User: A phenylalanine in a loop of the ribonuclease VapC from Mobiluncus lies against the second helix of a 63-residue minibinder. What holds the two proteins together?

Target sequence: MKYLLDANVLIAVSSDTHPDHEKALTWIRKGGDFLICPIAQGALVRYFLQVGHPIETARNYLLQLSSFEGCTTITDDLTYDNANLEGITGHKQVTDVYLAELAKHQEALLATLDQKIALLRPDLVFLVS

Starting binder: MTPRERRAAAFLKEVRRRQKGGIPLEQNRGLAYLYARDFLRRLGDDRPITAAELRRRIEEAAQ

Predicted starting complex, target first:
């Protein structure tokens, strides 16, 4: 199974103090192929800077992620006007629904720790639990 | 040292080279898990392994 990794999963994996760290690690071991998009990369870089790492460390982490067997960096090659955004009522849902649609575009599921998007689009989303 | 152990030792040396200036595996369990997963997938071995276990096996193989 292919999974597009939501930023919250990547952050949880990358930080040993994250409340979902052990959950994320346990799931990552189960295998499957991982897709990483620029939105998630950007969120991870911002996180590393926020916790005090220099930009070179954040860039190095991204390079290592793309080097792993079964981890593929993709582009955001789905436009928002071609994504199914029906049913969104709040501005905070837009990115999450786009990522679920991008995952579908790549014949993958969006893997996330966020229960709200998993409930909103259960057809496209895998809730990491 | 078995051929698998020799490949594990070579893989860890490459990991350390890639991590120049980065976060050590000892201080980042997530990255260590990803490397262990990567190593096992490349060998077709589905056994779970920790970063500590990977390091221990490589050190034993290098003796």
């Amino acid at each position: 199974m292919k999974y597009l990794l939501d930023a919250n999963v990547l952050i949880a994996v990358s930080s040993d103090t994250h409340p979902d760290h052990e959950k994320a690690l346990t799931w990552i071991r189960k295998g499957g192929d991982f897709l990483i998009c620029p939105i998630a990369q950007g969120a991870l870089v911002r996180y590393f800077l926020q916790v005090g790492h220099p930009i070179e460390t954040a860039r190095n982490y991204l390079l290592q992620l793309s080097s792993f067997e079964g981890c593929t960096t993709i582009t955001d090659d789905l436009t928002y006007d071609n994504a199914n955004l029906e049913g969104i009522t709040g501005h905070k849902q837009v990115t999450d629904v786009y990522l679920a649609e991008l995952a579908k575009h790549q014949e993958a599921l969006l893997a996330t720790l966020d229960q709200k998007i998993a409930l909103l689009r259960p057809d496209l989303v895998f809730l990491v639990s | 040292m078995t051929p698998r152990e020799r490949r594990a030792a070579a893989f860890l040396k490459e990991v350390r080279r890639r991590q120049k200036g980065g976060i050590p595996l000892e201080q980042n369990r997530g990255l260590a898990y990803l490397y262990a997963r990567d190593f096992l997938r490349r060998l077709g071995d589905d056994r779970p392994i920790t970063a500590a276990e990977l390091r221990r096996r490589i050190e034993e193989a290098a003796q």

Expert: None of these binders has been made or assayed, so structures and binding effects alike are predictions. That phenylalanine is the target's Phe68, and the binder's Leu31, Leu34, Tyr35 and Asp38 gather around it. From the same helix, Arg29 forms a salt bridge with the target's Glu22, and Arg41 pairs with the target's Asp33 and Glu69.

User: Is the binder variant with Arg41 to Glu an improvement over the starting design?

Expert: No, it is a predicted step backward. Arg41 pairs with two acidic target residues, and with glutamate the binder has no reliable placement. Repulsion is plausible, as is the simple loss of the salt bridges.

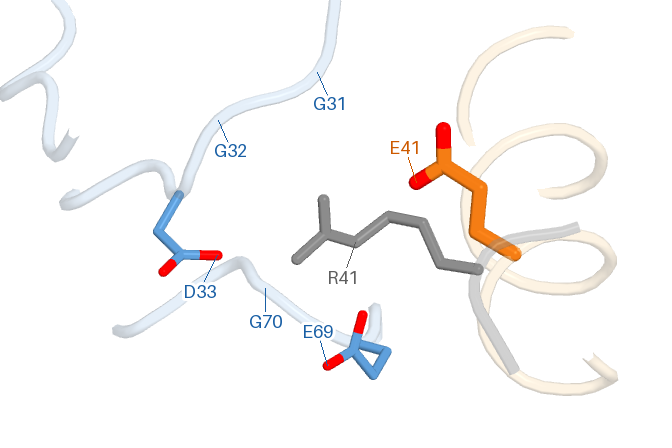
Arg41 to Glu is overlaid on the earlier pose, with the old side chain gray, the new one orange and target residues, including Asp33 and Glu69, blue. The close-ups each come from a single predicted structure, whose polar contacts are dashed; a bond that most other predictions lack is treated as absent in the text.

User: If we change Arg29 to Gln, should we expect the binder to improve?

Expert: No, expect a decline. Besides pairing with the target's Glu22, Arg29 lies against its His21 and Leu25. The variant's binding position is uncertain, but a shorter, neutral side chain cannot form that salt bridge, which may account for the loss.

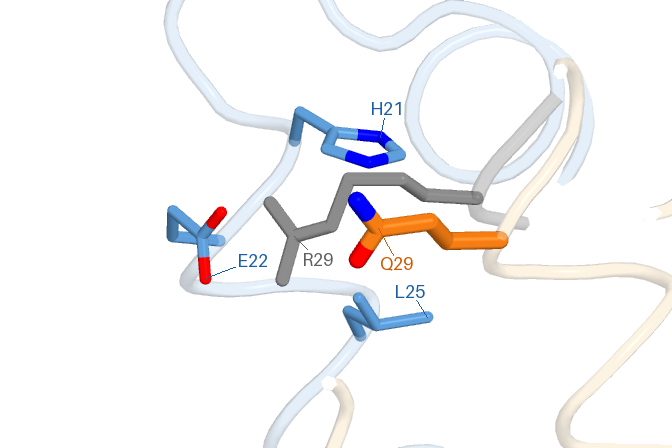
Arg29 to Gln is shown beside target His21, Glu22 and Leu25.

User: Would Leu34 to His together with Arg41 to Glu raise or lower binding?

Expert: Lower it, by the prediction, and no clear complex emerges. Leu34 rests on the target's Ile28 and Phe68, a greasy spot that may suit polar histidine poorly. However, Arg41 to Glu is already unfavorable alone, so histidine's share is unknown.

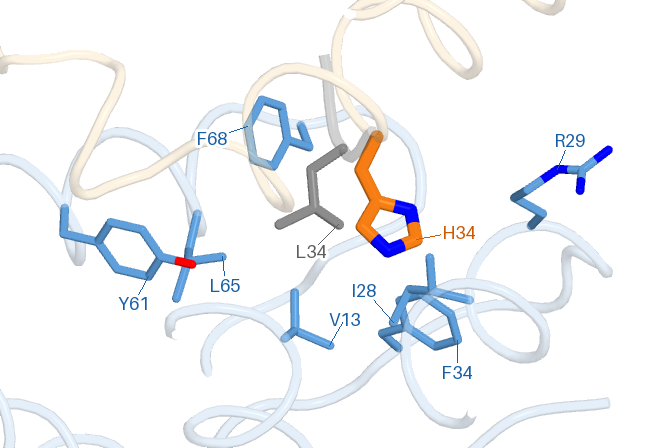
Leu34 to His is overlaid on the earlier pose near target Ile28, Leu65 and Phe68.

User: Suppose we change Tyr35 to Asp. What happens to binding?

Expert: Predicted binding decreases. Tyr35 hydrogen-bonds to the target's Gln64 and leans on both it and Phe68. The variant cannot be placed with confidence; aspartate probably lacks the reach and the ring surface for those jobs.

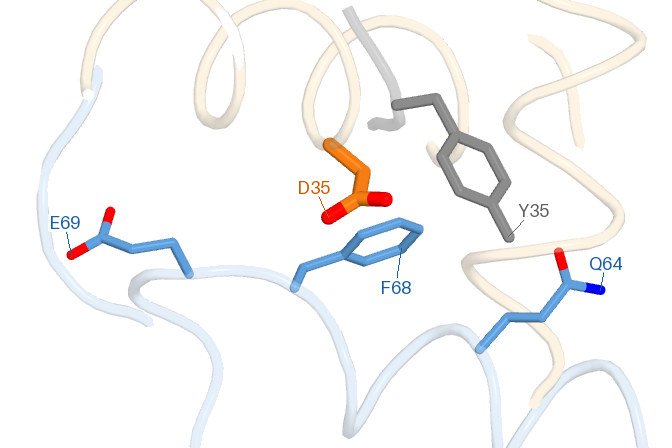
Tyr35 to Asp is overlaid on the earlier pose near target Gln64, Phe68 and Glu69.

User: Is Gln19 to Thr with Pro48 to Ile an improvement?

Expert: No, it is computed to be a step backward, with no dependable bound arrangement. Both residues sit in binder loops, Gln19 grazing the target's Gln64 and Pro48 the target's Arg29. Such faint contacts do not explain the result, though altered loop shape might.

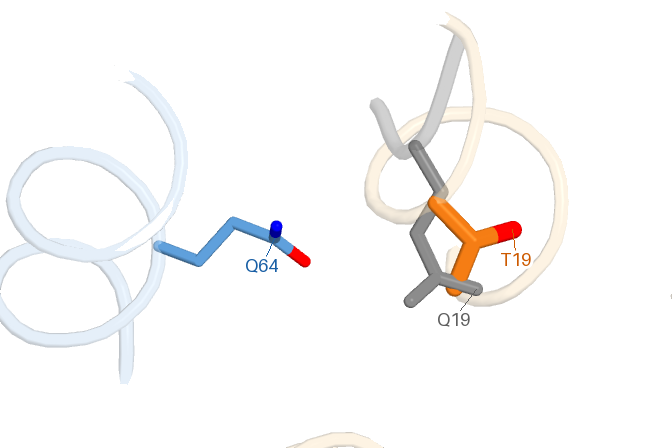
Gln19 to Thr is overlaid on the earlier pose near target Gln64.

User: Should we expect a gain from Ile23 to Tyr plus Arg37 to Ile?

Expert: No, expect a decline. Ile23, in a binder loop, touches the target's His53 and Thr57, while Arg37 in helix 2 hydrogen-bonds to the target backbone at Ile28 and Gly32. An isoleucine side chain cannot make those bonds, but the variant's placement is unresolved and either substitution could be responsible.

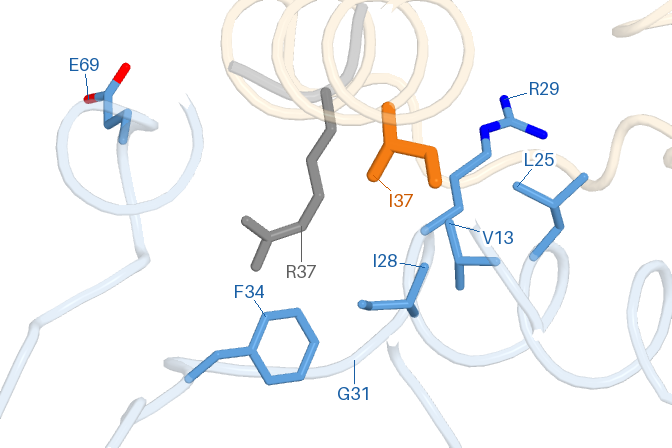
Arg37 to Ile is shown near target Ile28, Phe34 and Glu69.

User: Relative to the start, would Arg29 to Tyr with Asp38 to Met raise or lower binding?

Expert: Most likely lower it, and the modelled complex is uncertain. Tyrosine gives up the charge that pairs with the target's Glu22. Methionine is a poor replacement for Asp38 as a hydrogen-bond partner of the target backbone at Glu69. Both losses may contribute.

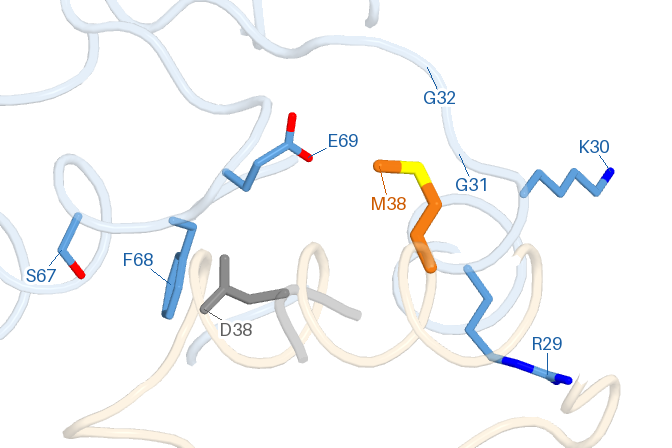
Asp38 to Met is overlaid on the earlier pose near target Ser67, Phe68 and Glu69.

User: What happens to binding with Arg41 to Leu?

Expert: It is predicted to decrease, and the binder finds no convincing seat. Leucine brings no negative charge toward the target's Asp33 and Glu69, yet it falls short as glutamate does. That points to the missing arginine as the shared cause.

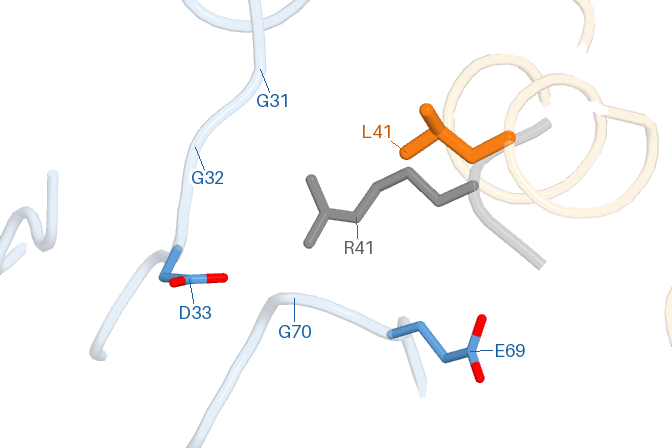
Arg41 to Leu is shown near target Asp33, Glu69 and Gly70.

User: Does Asn28 to Lys with Asp38 to Asn improve on the start?

Expert: No, it is a predicted setback, so the starting binder remains the best design so far. Asn28, in the loop before helix 2, only brushes the target's Ser14 and Tyr61. Asparagine at 38 might accept the hydrogen bond from the target's Glu69 backbone less well, but without a trustworthy structure or separate variants, the cause stays open.

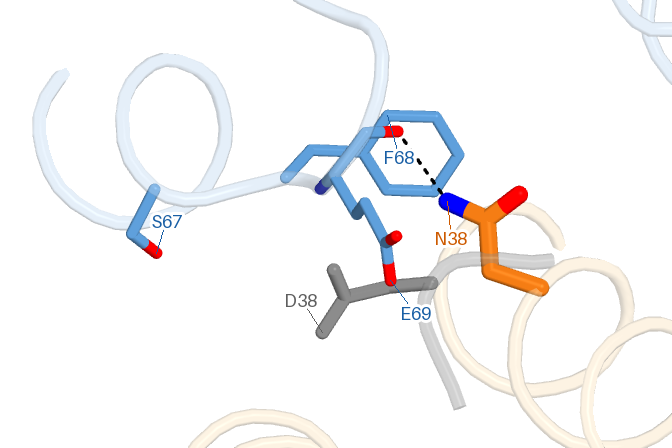
Asp38 to Asn is shown beside target Ser67, Phe68 and Glu69.

User: If we introduce Gly30 to Phe and Ala52 to Glu, should the binder improve?

Expert: Yes, a large improvement is expected, and both substitutions carry forward. Gly30 in helix 2 hardly reaches the target, whereas phenylalanine settles against the target's Val13, Ile28 and Leu65. Position 52 in helix 3 makes no lasting contact before or after. Covering that hydrophobic patch is the likelier explanation, although no variant separates the two.

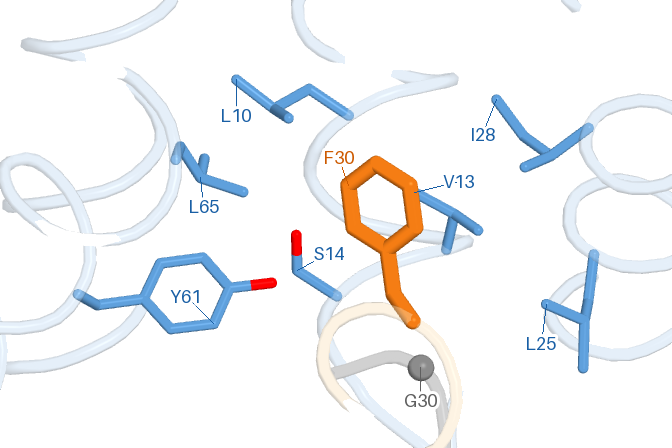
Gly30 to Phe is shown among target Val13, Ile28 and Leu65.

User: Relative to the best design so far, would Arg18 to Glu raise or lower binding?

Expert: Lower it sharply, according to the prediction. In that design, Arg18 in helix 1 lies against the target's Gln64 and Ser67, hydrogen-bonds to Ser67, and bonds through its own backbone to the target's Asn60. Glutamate keeps none of this, and neighboring Gln19 loses a hydrogen bond to the target's Gln64. New contacts elsewhere apparently do not compensate.

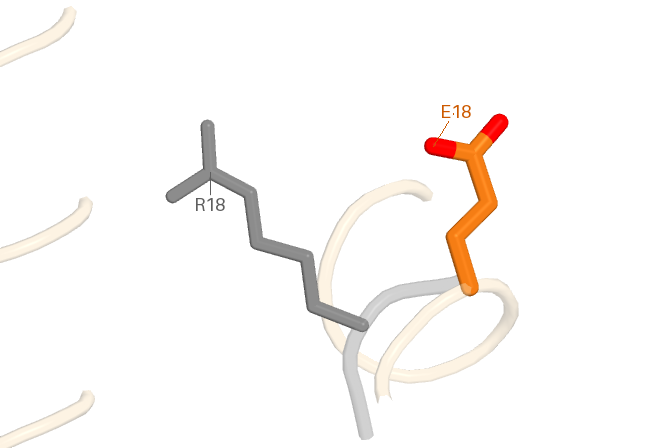
Arg18 to Glu is shown with the old binder laid onto the new pose and no target residue close enough to draw.

User: And what happens with Arg18 to Asp?

Expert: Predicted binding decreases steeply. Aspartate also holds no stable contact, and the binder's Gln19 loses the same bond. Two acids of different lengths behaving alike suggests that negative charge here, or the loss of arginine, unsettles this edge of the interface.

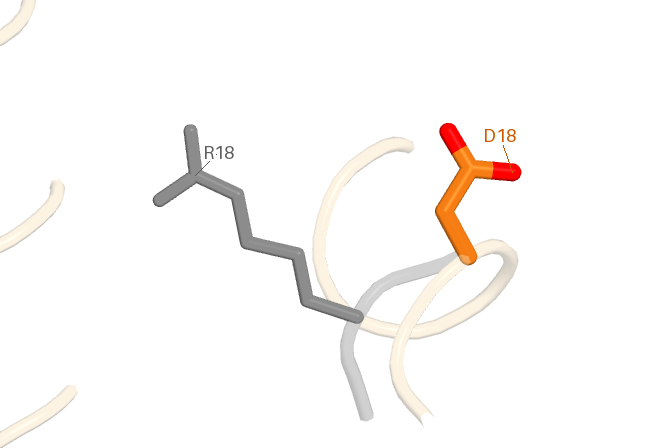
Arg18 to Asp is shown with the old binder laid onto the new pose and no target residue in drawing range.

User: Is the Gln27 to Phe variant an improvement?

Expert: No, it is modelled as a step backward. Gln27, in a loop, just skims the target's Asp16, while phenylalanine reaches a broad target patch including Tyr47, Phe48, Val51 and Tyr61. But the binder shifts, and Arg18 loses its packing against the target's Ser67, as Gln19 does its bond to the target's Gln64. Accommodating the ring may cost more than it returns.

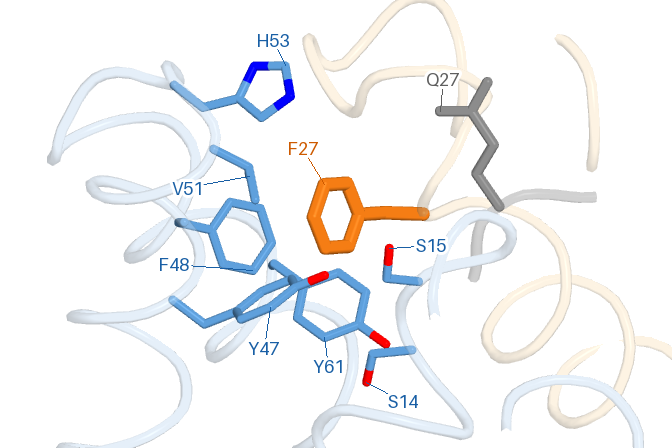
Gln27 to Phe is shown near target Tyr47, Phe48, Val51 and Tyr61, with the old binder laid onto the new pose.

User: Should we expect Arg57 to Phe to improve the binder?

Expert: Yes, expect a large improvement, making this the best design so far. Neither side chain at this helix 3 position stays in touch with the target, so direct contacts do not explain it. Elsewhere, the binder's Arg29 gains a hydrogen bond to target His21, Phe30 reaches target Ser14, and Tyr33 bonds to the target backbone at Ile28, while Arg18 lets go of target Gln64 and Ser67. Phenylalanine may alter how the binder's own helices fit together.

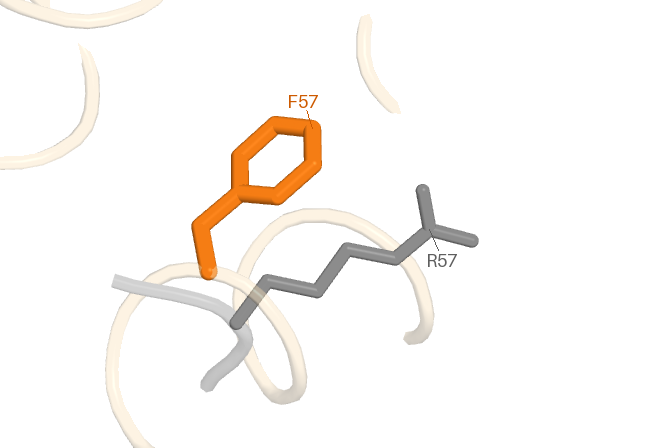
Arg57 to Phe is shown with the old binder laid onto the new pose and no target residue near enough to draw.

User: Against that design, would Ile23 to Thr with Tyr35 to Ser raise or lower binding?

Expert: The prediction is that it lowers binding. Thr23 trades packing against the target's His53 and Thr57 for a backbone hydrogen bond to its Gln64. Ser35 still touches the target's Phe68 but lacks tyrosine's bond to Gln64. Both replacements offer less nonpolar surface, and either could matter.

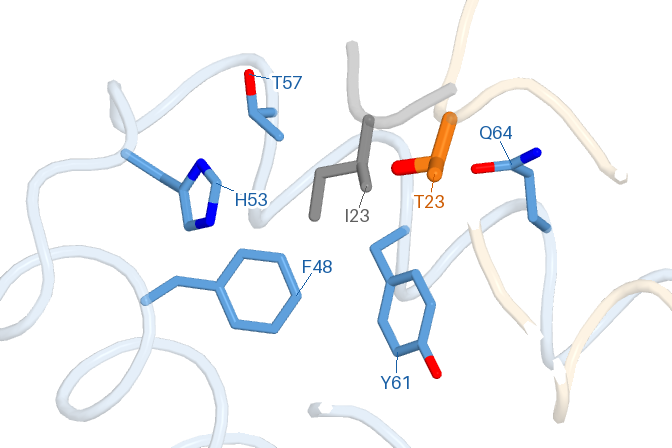
Ile23 to Thr is shown near target His53, Thr57 and Gln64.

User: Suppose we change Ile23 to Trp and Gln27 to Glu. What happens?

Expert: Computed binding decreases. Tryptophan keeps the contacts with target His53 and Thr57 and adds Phe48, while Glu27, like glutamine, only grazes target Asp16. Bringing two acids near each other may hurt, as may Phe30 losing touch with target Ser14, but the contacts give no clear answer.

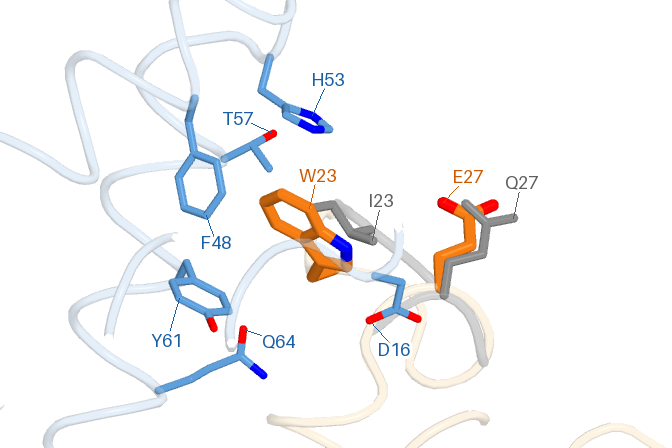
Ile23 to Trp and Gln27 to Glu are shown with target Asp16, Phe48, His53 and Thr57.

User: Is Asn28 to Val with Ala51 to Gln an improvement over the best design so far?

Expert: No, it is a predicted step backward. Asn28 now hydrogen-bonds through its backbone to the target's Asp16. Valine instead leans on target Tyr61, and Phe30 again parts from target Ser14. Position 51 in helix 3 scarcely meets the target's Arg29 either way, so the loop change is the more visible suspect, though it is not isolated.

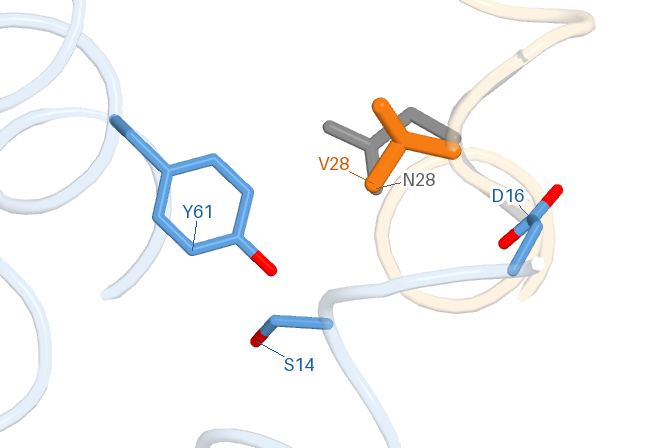
Asn28 to Val is shown near target Ser14, Asp16 and Tyr61.

User: If we introduce Asn28 to Tyr alone, should the binder improve?

Expert: No, expect a decline. Tyrosine nestles against the target's Phe48, His53 and Tyr61 and hydrogen-bonds to His53. In exchange, binder positions 28 and 29 lose their backbone bonds to target Asp16, and Ile23 moves off target His53 and Thr57. The ring seems to displace a loop arrangement that serves better.

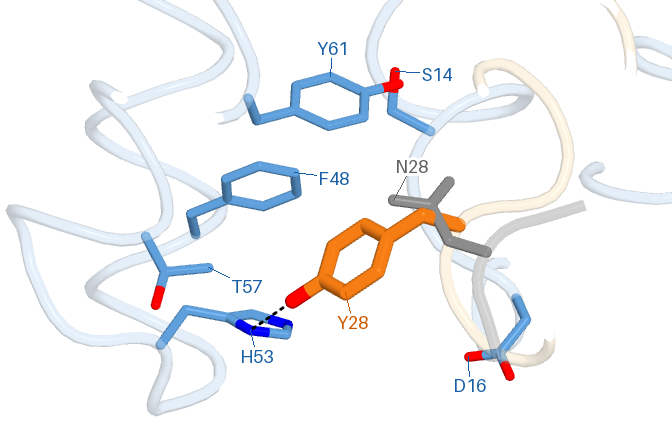
Asn28 to Tyr is shown with target Asp16, Phe48, His53 and Tyr61.

User: Would Asn28 to Lys with Arg41 to Leu raise or lower binding?

Expert: It is expected to lower binding greatly. Lys28 bonds to the target backbone at Ser14 in place of the link to Asp16, and Leu41 gives up the salt bridge to target Asp33. The binder's Arg37 also loses a bond to the target backbone at Gly70. Arg41 to Leu is unfavorable alone in the starting binder, so it probably contributes here.

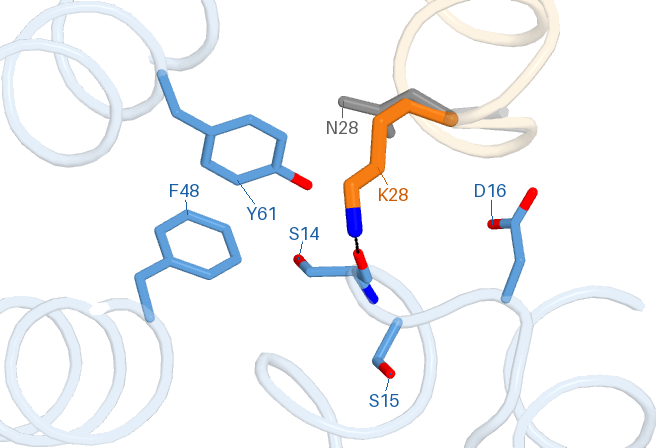
Asn28 to Lys is shown near target Ser14, Asp16 and Tyr61.

User: Which design is best overall, and what does this target want from a binder?

Expert: The best carries Gly30 to Phe, Ala52 to Glu and Arg57 to Phe. It is predicted to bind far better than the start, with a confidently modelled interface.

Final binder: MTPRERRAAAFLKEVRRRQKGGIPLEQNRFLAYLYARDFLRRLGDDRPITAEELRRFIEEAAQ

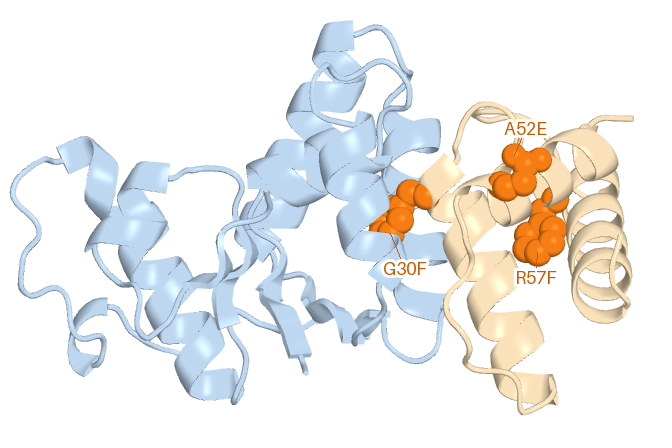
The whole final complex shows the target in pale blue and the binder in pale orange, with side chains that differ from the start as orange spheres.

The predictions favor a hydrophobic center on binder helix 2: Phe30 against the target's Val13, Ile28 and Leu65, and Leu31, Leu34 and Tyr35 around its Phe68, with the tyrosine also bonding to its Gln64. They favor arginines on either side, at 29 for the target's Glu22 and at 41 for its Asp33. The binder's Tyr33, Arg37 and Asp38 add hydrogen bonds to the target backbone, though none is varied alone.

In the preceding binder loop, they favor keeping Ile23 against the target's His53 and Thr57, and Asn28 with its backbone bond to target Asp16. Away from the interface, they favor phenylalanine at 57, for reasons the contacts leave unclear.

They disfavor replacing the binder's Arg29 or Arg41 and placing aspartate at 35. Acids at 18 also fare badly, although Arg18 is not among the final design's main contacts. Aromatic rings at 27 or 28 touch more of the target yet lower predicted binding, apparently because they disturb contacts already in place.